# Substitutions in an antibody Fv against a thioredoxin family protein

The target is a thioredoxin family protein from Burkholderiales.

Target sequence, possibly one domain of the protein: MDIKVLGTGCANCKATIALIDQVAQAKGVTVTLEKIEELRDIMRYGIMSTPGVVINGKVVHAGGVPSRDKIEQWFTANA

Starting Fv, numbered sequentially along each chain: VH: EVQLVESGGGLVKPGGSLKLSCAASGFTFSIYNISWVRQTPEKRLEWVAMINSDGSIKYYPDSVKGRFTISRDNAKNTLYLQMSSLRSEDTAMYYCARLVFLEDPTYWGQGTLVTVSS VL: DIQMTQSPASQSASLGESVTITCLASQTISDNLAWYQQKPGKSPQLLIYAADNLADGVPSRFSGSGSGTKFSFKISSLQAEDFVSYYCQQYFGNRMTFGGGTKLEIK

Here is the predicted structure of the unmutated complex.
């Protein structure tokens, strides 16, 4: 599963990455995580705040650390 | 020097249409998300539209969804707001704005006045 | 949409005093909160982003604090040019909203 995290330089961005890794390990899902840090690249996704999370080209989250339940739904919905 | 200059405001009757423009200069317009924000006569600030850098993504609040369309022409460094089915509560100063995002500076135009009245 | 309740709507104060303005969000917005100053006849100008970061060129007498749902904006040692209007703005997610504004008047 390929996941992009937009805006990885902040505490919330780091927490989001860590939580995604935790949930992926708990569910036995292999995740390829890419950090998108360049403003130009982040802007194309149309988010107003970070962290943003993109799965299969779709923004599934923007702003604040996503809940564990939300992250679990991503793995179920995009399996 | 960054500039955003709005135009196209005026007096329009209820149910009418109006198209606003915003000319951008002094920055690479094509890489930024841009918004329209309005200020009512009561001085309330209301976000009314956002468009991403290549125009593929647009967001609107429910108050204007279906009546307003944001668009951009990156070759002309110009942002647009097509307004239709105008109501008296749409009377406001309309600003073109590059709003807060990360540590990046913000910029607002001077505004263009839209008056919806019989 | 996330509602921003800004208080007070107006505040009187004297030169050199301190004032505090608050914004309450209807749900958590993390630290995605900005404060703007608006002088009469002008567009808003950013003072504070991410709840507590001063924008470039903003005097240190302005400060912000808070996270989650409750945010505060403070002006210490009020100057004559500070008696204008102030707005908070949340930018959590893909839909933003503004507080109702606070007009600061000289006593």

All structures here are computed, so every effect on binding is a prediction rather than a measurement.

## Trial 1: heavy-chain Leu102Met

Heavy-chain Leu102, in CDR-H3, rests against target Thr50 and is replaced by methionine. Predicted affinity increases, and the variant becomes the working design. Met102 keeps that contact and also reaches target Ile42, probably because its longer, unbranched side chain can extend toward this nonpolar residue.

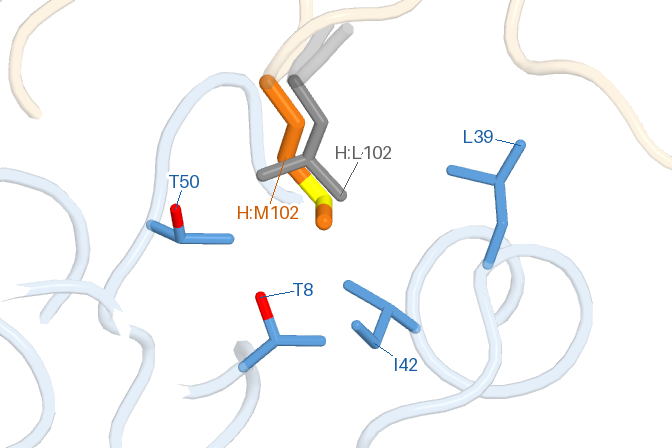
Heavy-chain Leu102Met, with the old side chain gray, the new one orange, and target Thr8, Leu39, Ile42 and Thr50 blue. Only one of the repeated predictions is pictured each time, with dashes for its possible hydrogen bonds; the text follows the consensus of the predictions, so the two can differ.

## Trial 2: light-chain Asn32Asp and Phe92Gly

Light-chain Asn32 in CDR-L1, which grazes target Ser49, Thr50, Gly63 and Gly64, becomes aspartate. Phe92 in CDR-L3, which lies against target Gly63, becomes glycine. By the model, the variant is more likely to bind, and both substitutions are kept.

Asp32 hydrogen-bonds to target Ser49, while Gly92 only brushes target Ala62. Light-chain Tyr91 and Gly93 lose their backbone hydrogen bonds to Ser49 and Ala62, respectively. A carboxylate is a good acceptor for serine, and removing the ring may ease crowding, but the two effects cannot be separated.

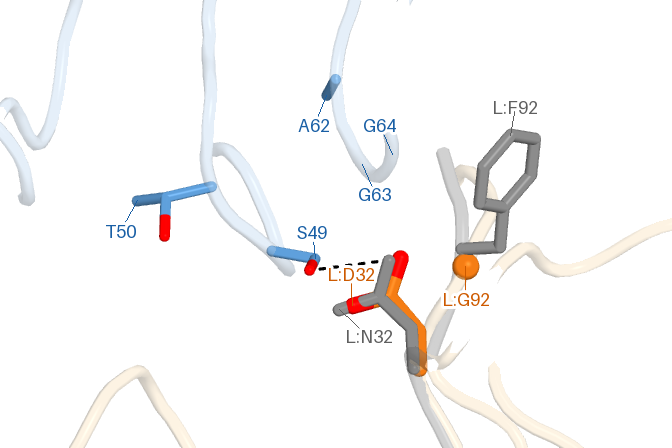
Light-chain Asn32Asp and Phe92Gly beside target Ser49, Ala62 and Gly63.

## Trial 3: heavy-chain Phe101Leu and light-chain Met96Val

Leucine replaces heavy-chain Phe101, a CDR-H3 residue nestled among target Leu39, Ile42, Met43 and the loop from Ile47 to Thr50. Valine replaces light-chain Met96, which contacts target Met48 from CDR-L3. Predicted affinity decreases, so the working design stands.

Leu101 reaches only target Met43, Met48 and Ser49. Val96 still meets Met48, although heavy-chain Tyr59 no longer does. Light-chain Asp32 gains contact with target Gly63 and a hydrogen bond to the Gly64 backbone. Losing the ring's broad packing plausibly outweighs these gains, though the valine may also contribute.

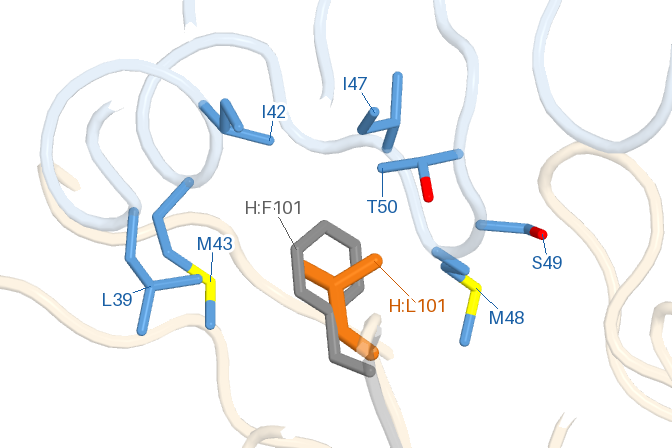
Heavy-chain Phe101Leu among target Leu39, Ile42, Met43 and Ile47 to Thr50.

## Trial 4: heavy-chain Tyr32Met and Asn52Leu

Heavy-chain Tyr32 in CDR-H1, lying against target Leu39 and Met43, becomes methionine. Asn52 in CDR-H2, hydrogen-bonded to the backbone of target Arg44, becomes leucine. The model makes this variant far less likely to bind, and neither substitution is retained. No reliable bound arrangement emerges, so the new contacts are unknown. Leucine's side chain cannot make asparagine's hydrogen bond and methionine lacks tyrosine's flat ring; either loss could matter.

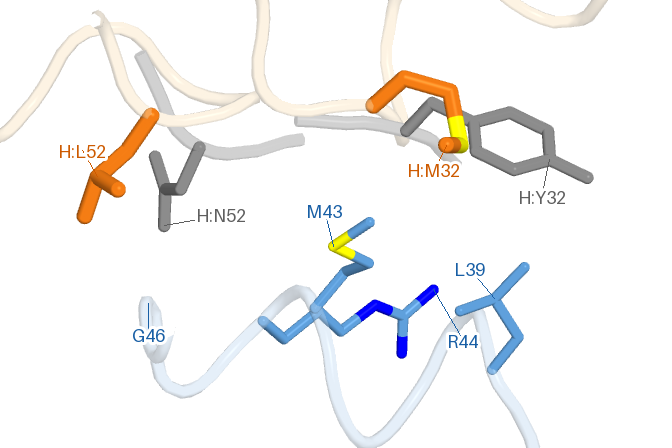
Heavy-chain Tyr32Met and Asn52Leu with target Leu39, Met43, Arg44 and Gly46.

## Trial 5: heavy-chain Ser53Gly and Ile57Thr, light-chain Asn94Asp

In CDR-H2, heavy-chain Ser53 skims target Met43 and Arg44, and Ile57 leans on target Tyr45; they become glycine and threonine. Light-chain Asn94, in marginal contact with target Met48, becomes aspartate. Predicted affinity decreases sharply, and the set is discarded. The complex cannot be modelled with confidence. A looser loop, weaker packing against Tyr45 and a charge near nonpolar Met48 are all possible causes.

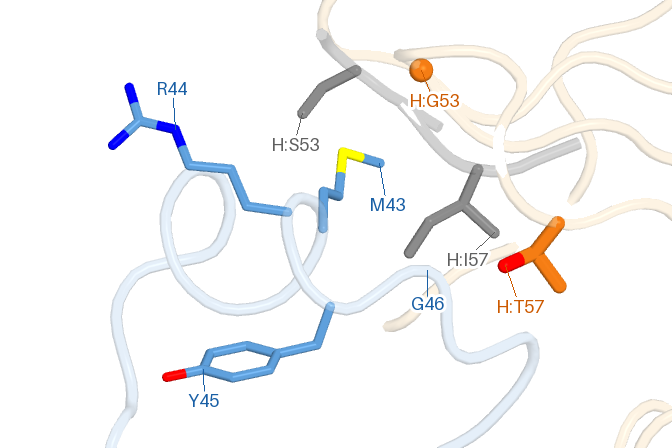
Heavy-chain Ser53Gly and Ile57Thr with target Met43 to Gly46.

## Trial 6: heavy-chain Tyr59Trp

Tryptophan replaces heavy-chain Tyr59, a CDR-H2 residue touching target Met48. The result is less likely to bind, by the model, and tyrosine stays. Trp59 preserves the contact and adds a hydrogen bond to the backbone of target Gly46, which heavy-chain Ile57 now also touches. These gains leave the outcome unexplained, although the larger ring may be harder to accommodate.

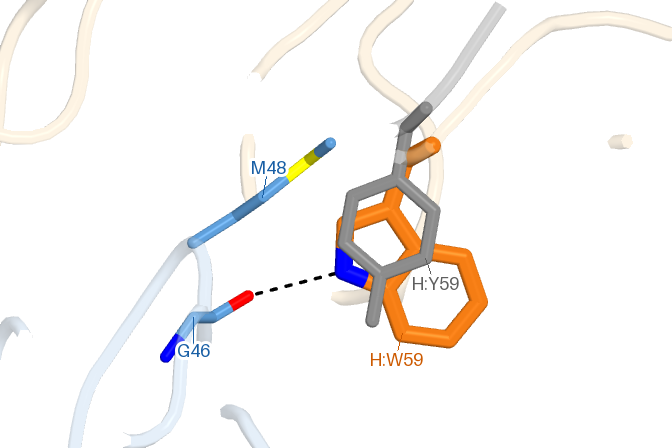
Heavy-chain Tyr59Trp beside target Gly46 and Met48.

## Trial 7: heavy-chain Ile31Leu and Asn52Phe, light-chain Asp31Ser

Heavy-chain Ile31, against target Arg40, becomes leucine, and Asn52, bonded to the target Arg44 backbone, becomes phenylalanine. Light-chain Asp31, just within reach of target Asn12, becomes serine. A large decrease in predicted affinity leaves the working design unchanged. The Fv has no dependable placement on the target. As in trial 4, a hydrophobic residue displaces Asn52, which suggests that its polar amide matters, though neither trial isolates it.

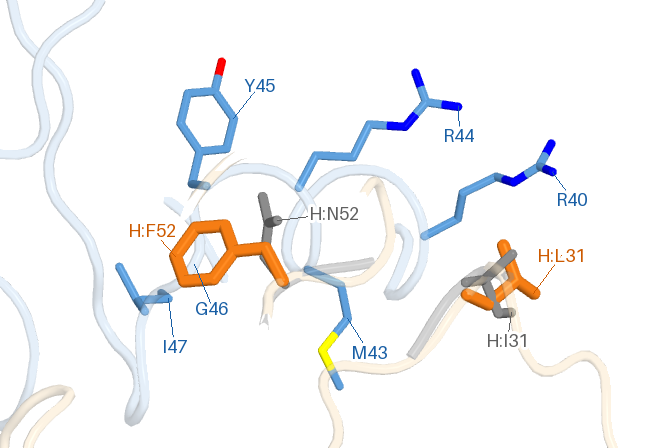
Heavy-chain Ile31Leu and Asn52Phe, overlaid on the earlier design's pose, with target Arg40 and Met43 to Ile47.

## Trial 8: light-chain Asp32Glu

Light-chain Asp32, hydrogen-bonded to target Ser49, is lengthened to glutamate. By the model, binding becomes far less likely, so aspartate remains. Glu32 keeps the bond and adds another to the backbone of target Gly64, so the contacts do not account for the loss. Since the charge is the same, the extra methylene may impose strain or cost more flexibility on binding.

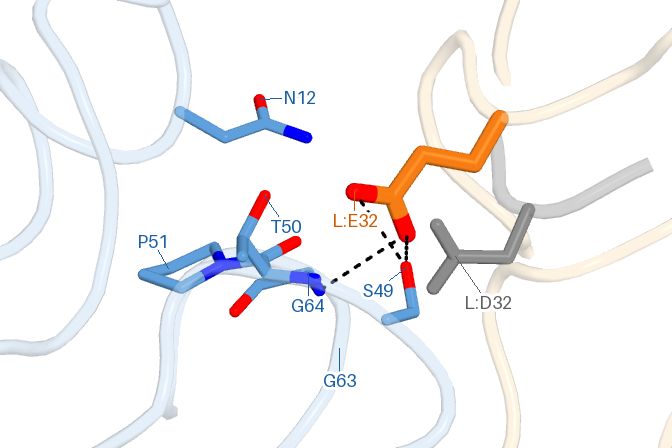
Light-chain Asp32Glu with target Asn12, Ser49, Thr50, Gly63 and Gly64.

## Trial 9: light-chain Ala51Thr

Light-chain Ala51, in CDR-L2, has no persistent contact with the target and becomes threonine. Predicted affinity increases, and Thr51 joins the working design.

Threonine also stays clear of the target, but contacts shift elsewhere. Heavy-chain Asn33 moves its hydrogen bond from the backbone of target Met43 to that of Ile47. Light-chain Asp32 settles against target Ser49, and light-chain Gly93 regains its backbone bond with target Ala62. The effect is presumably indirect, perhaps through the positioning of neighbouring loops.

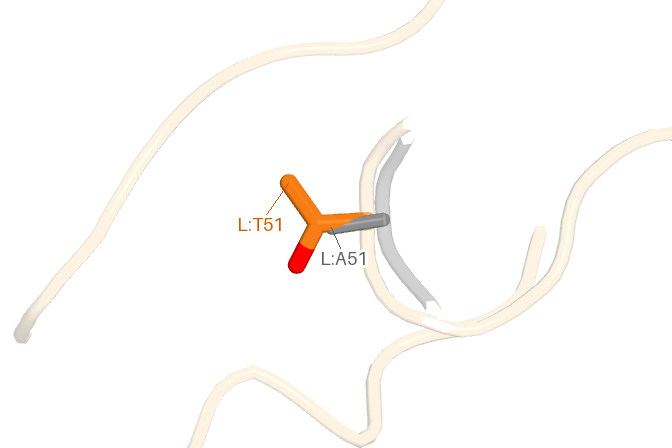
Light-chain Ala51Thr, with no target residue near enough to be drawn.

## Trial 10: heavy-chain Glu103Asp and Asp104Glu

Two acidic CDR-H3 residues trade identities: heavy-chain Glu103, which makes no lasting target contact, and Asp104, which grazes target Leu39. Predicted affinity is essentially unchanged, and the exchange is not adopted. Asp103 remains free of the target, while Glu104 lies more fully against Leu39. With charge conserved, side-chain length seems to matter little here.

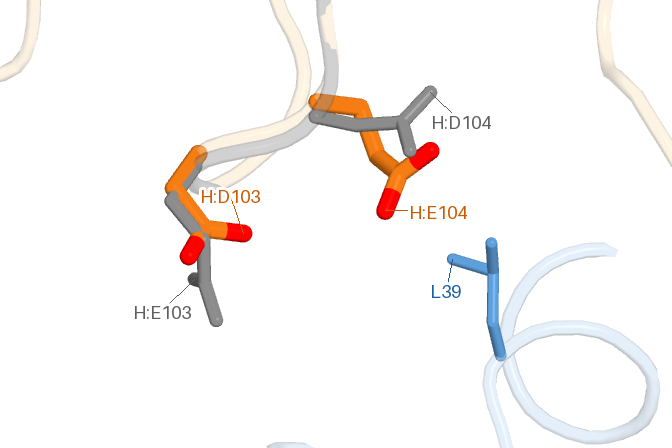
Heavy-chain Glu103Asp and Asp104Glu with target Leu39.

## Trial 11: heavy-chain Phe101Leu

Heavy-chain Phe101, spanning the target's Leu39 to Met43 helix segment and Ile47 to Thr50 loop, now becomes leucine with no accompanying substitution. The model finds the variant less likely to bind, and phenylalanine is kept. Leu101 holds target Met43, Met48 and Ser49 but loses Leu39, Ile42, Ile47 and Thr50. Heavy-chain Met102 picks up contact with Ile42 without making up the difference. Hydrophobicity alone appears insufficient: the site seems to need the breadth of the ring.

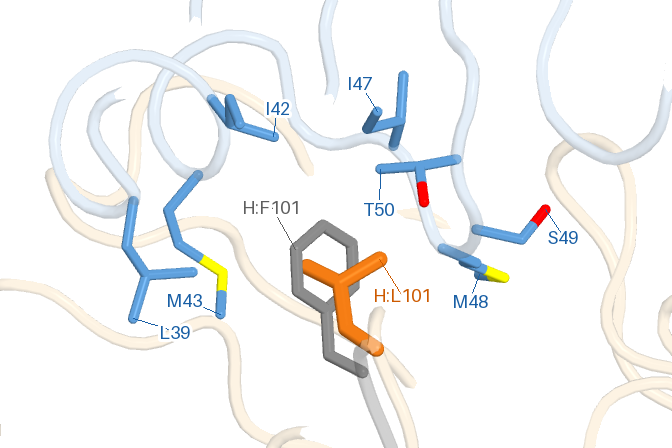
Heavy-chain Phe101Leu with target Leu39, Ile42, Met43 and Ile47 to Thr50.

## Trial 12: heavy-chain Asn33Ser and Asp54Ala, light-chain Ser30Lys

Heavy-chain Asn33, which touches target Met43 and bonds to the Ile47 backbone, becomes serine. Heavy-chain Asp54, salt-bridged to target Arg44, becomes alanine. Light-chain Ser30, at the fringe of target Gly63 and Gly64, becomes lysine. Predicted affinity decreases steeply, and all three are dropped. The modelled complex is too uncertain to assign contacts. Alanine cannot form the salt bridge and serine may be too short for the backbone bond, but the lysine cannot be excluded as a cause.

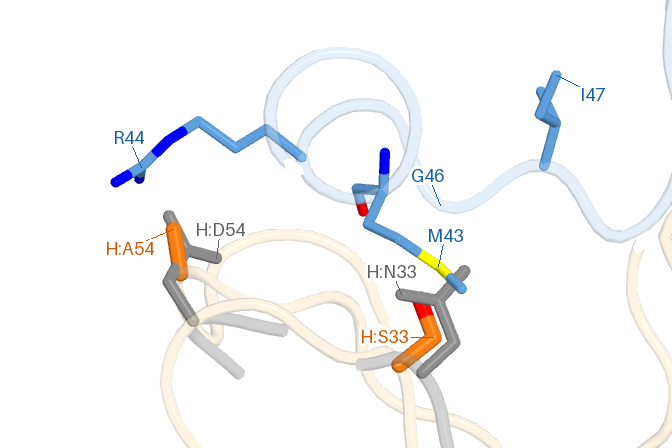
Heavy-chain Asn33Ser and Asp54Ala with target Met43, Arg44, Gly46 and Ile47.

## Trial 13: light-chain Gly93Tyr

Light-chain Gly93 in CDR-L3 shares a backbone hydrogen bond with target Ala62 and is changed to tyrosine. Binding is less likely, by the model, so glycine stays. The bond survives, and the contacts offer no explanation. Glycine may permit a loop conformation that a bulky residue adopts less easily.

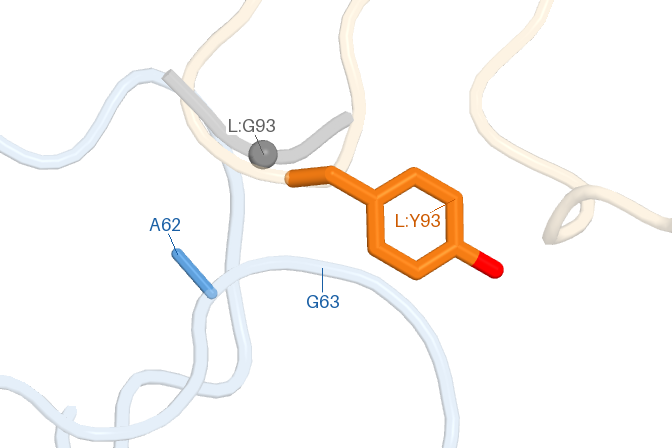
Light-chain Gly93Tyr beside target Ala62 and Gly63.

## Trial 14: light-chain Asp32Asn, Gly92Phe and Met96Trp

Light-chain Asp32, bonded to and resting against target Ser49, reverts to asparagine. Gly92, which skims target Ser49 and Ala62, reverts to phenylalanine, and Met96, against target Met48, becomes tryptophan. Predicted affinity decreases greatly, and the working design is retained.

Asn32 still hydrogen-bonds to Ser49, so that bond does not require a charge. Phe92 again meets target Gly63, and Trp96 contacts Met48. Light-chain Gly93 loses its bond with Ala62, and heavy-chain Asn33 switches its bond from target Ile47 to Met43. Undoing trial 2 probably contributes, and tryptophan may add crowding.

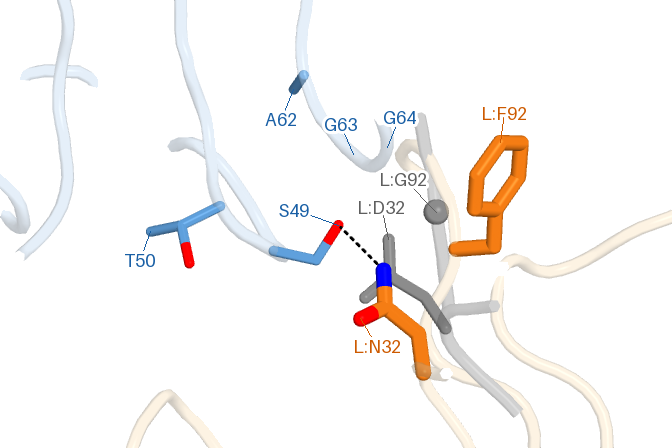
Light-chain Asp32Asn and Gly92Phe with target Ser49, Ala62 and Gly63.

## Trial 15: heavy-chain Val100Lys, light-chain Tyr91Ile and Met96Ser

Heavy-chain Val100 in CDR-H3, which brushes target Met48, becomes lysine. In CDR-L3, light-chain Tyr91, against target Ser49, becomes isoleucine, and Met96, against Met48, becomes serine. This combination is more likely to bind, by the model, and is carried forward.

Ile91 now lies against Met48, Ser96 hardly reaches it, and Lys100 has no stable target contact. Heavy-chain Met102 gains target Leu39 and Ile42, while heavy-chain Asn33 shifts its bond from target Ile47 to Met43. Heavy-chain Tyr59 leaves Met48, and light-chain Gly93 loses its bond to target Ala62. Repacking around Met48 may improve the fit, but no single substitution can be credited.

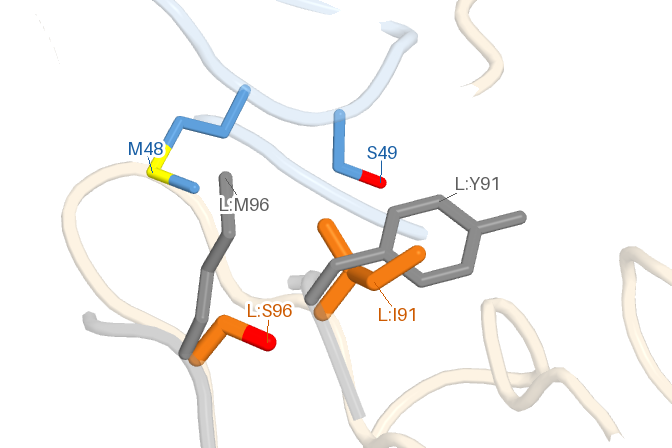
Light-chain Tyr91Ile and Met96Ser beside target Met48 and Ser49.

## Trial 16: light-chain Ser30Tyr

Tyrosine replaces light-chain Ser30, which lightly touches target Gly63 and Gly64 from CDR-L1. Predicted affinity decreases, and serine is kept. Tyr30 spreads over target His61, Gly63, Gly64 and Val65, while heavy-chain Asn33 returns its bond from target Met43 to Ile47. The wider contact does not explain the decrease, though the ring might nudge the Fv into a less favorable position.

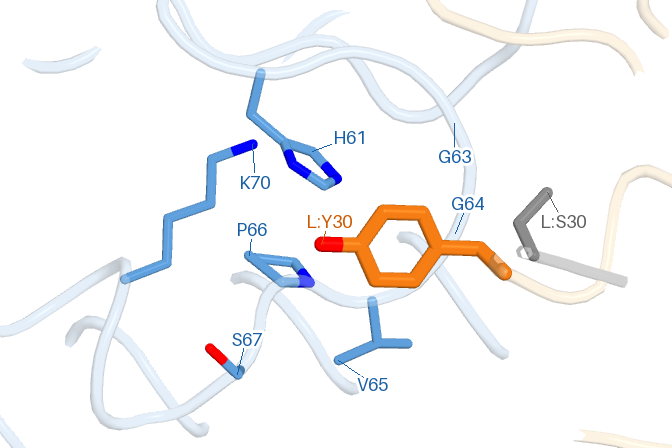
Light-chain Ser30Tyr with target His61, Gly63, Gly64 and Val65.

## The resulting design

The best design overall is that of trial 15. It carries heavy-chain Val100Lys and Leu102Met with light-chain Asn32Asp, Ala51Thr, Tyr91Ile, Phe92Gly and Met96Ser. By the model, it is far more likely to bind than the starting Fv, and its interface is predicted with confidence.

Final sequence: VH: EVQLVESGGGLVKPGGSLKLSCAASGFTFSIYNISWVRQTPEKRLEWVAMINSDGSIKYYPDSVKGRFTISRDNAKNTLYLQMSSLRSEDTAMYYCARLKFMEDPTYWGQGTLVTVSS VL: DIQMTQSPASQSASLGESVTITCLASQTISDDLAWYQQKPGKSPQLLIYATDNLADGVPSRFSGSGSGTKFSFKISSLQAEDFVSYYCQQIGGNRSTFGGGTKLEIK

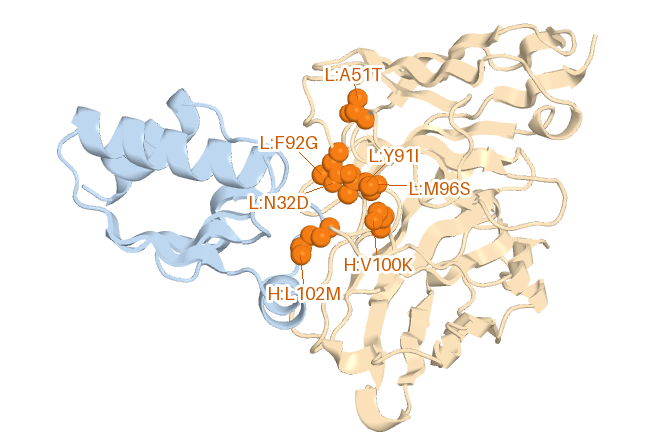
The whole final complex, with the target pale blue, the binder pale orange and the side chains that differ from the start as orange spheres.

## What the target wants from a binder

The predictions favor a hydrophobic centre over target Leu39, Ile42, Met43 and the Ile47 to Thr50 loop, supplied by an aromatic ring at heavy-chain position 101 and a flexible methionine at 102. Heavy-chain Ile31 and Tyr32 extend the cover along the helix, while heavy-chain Trp47 and Met50 and light-chain Ile91 surround target Met48.

Around this centre, they favor short polar side chains. Heavy-chain Asn33 and Asn52 bond to the target backbone at Met43 and Arg44, and heavy-chain Asp54 pairs with the Arg44 charge, although these were only ever replaced alongside other residues. Light-chain Asp31 and Asp32 bond to target Asn12 and Ser49. The favored light chain also has small residues at 92, 93 and 96, with Gly93 bonding backbone to backbone with target Met48, and threonine at 51, outside the interface.

The predictions argue against shrinking heavy-chain Phe101 to leucine, lengthening light-chain Asp32, or stripping the polar groups from CDR-H2. They also disfavor tryptophan at heavy-chain 59 and tyrosine at light-chain 30 or 93, where added bulk lowers predicted affinity even when contacts are kept or gained.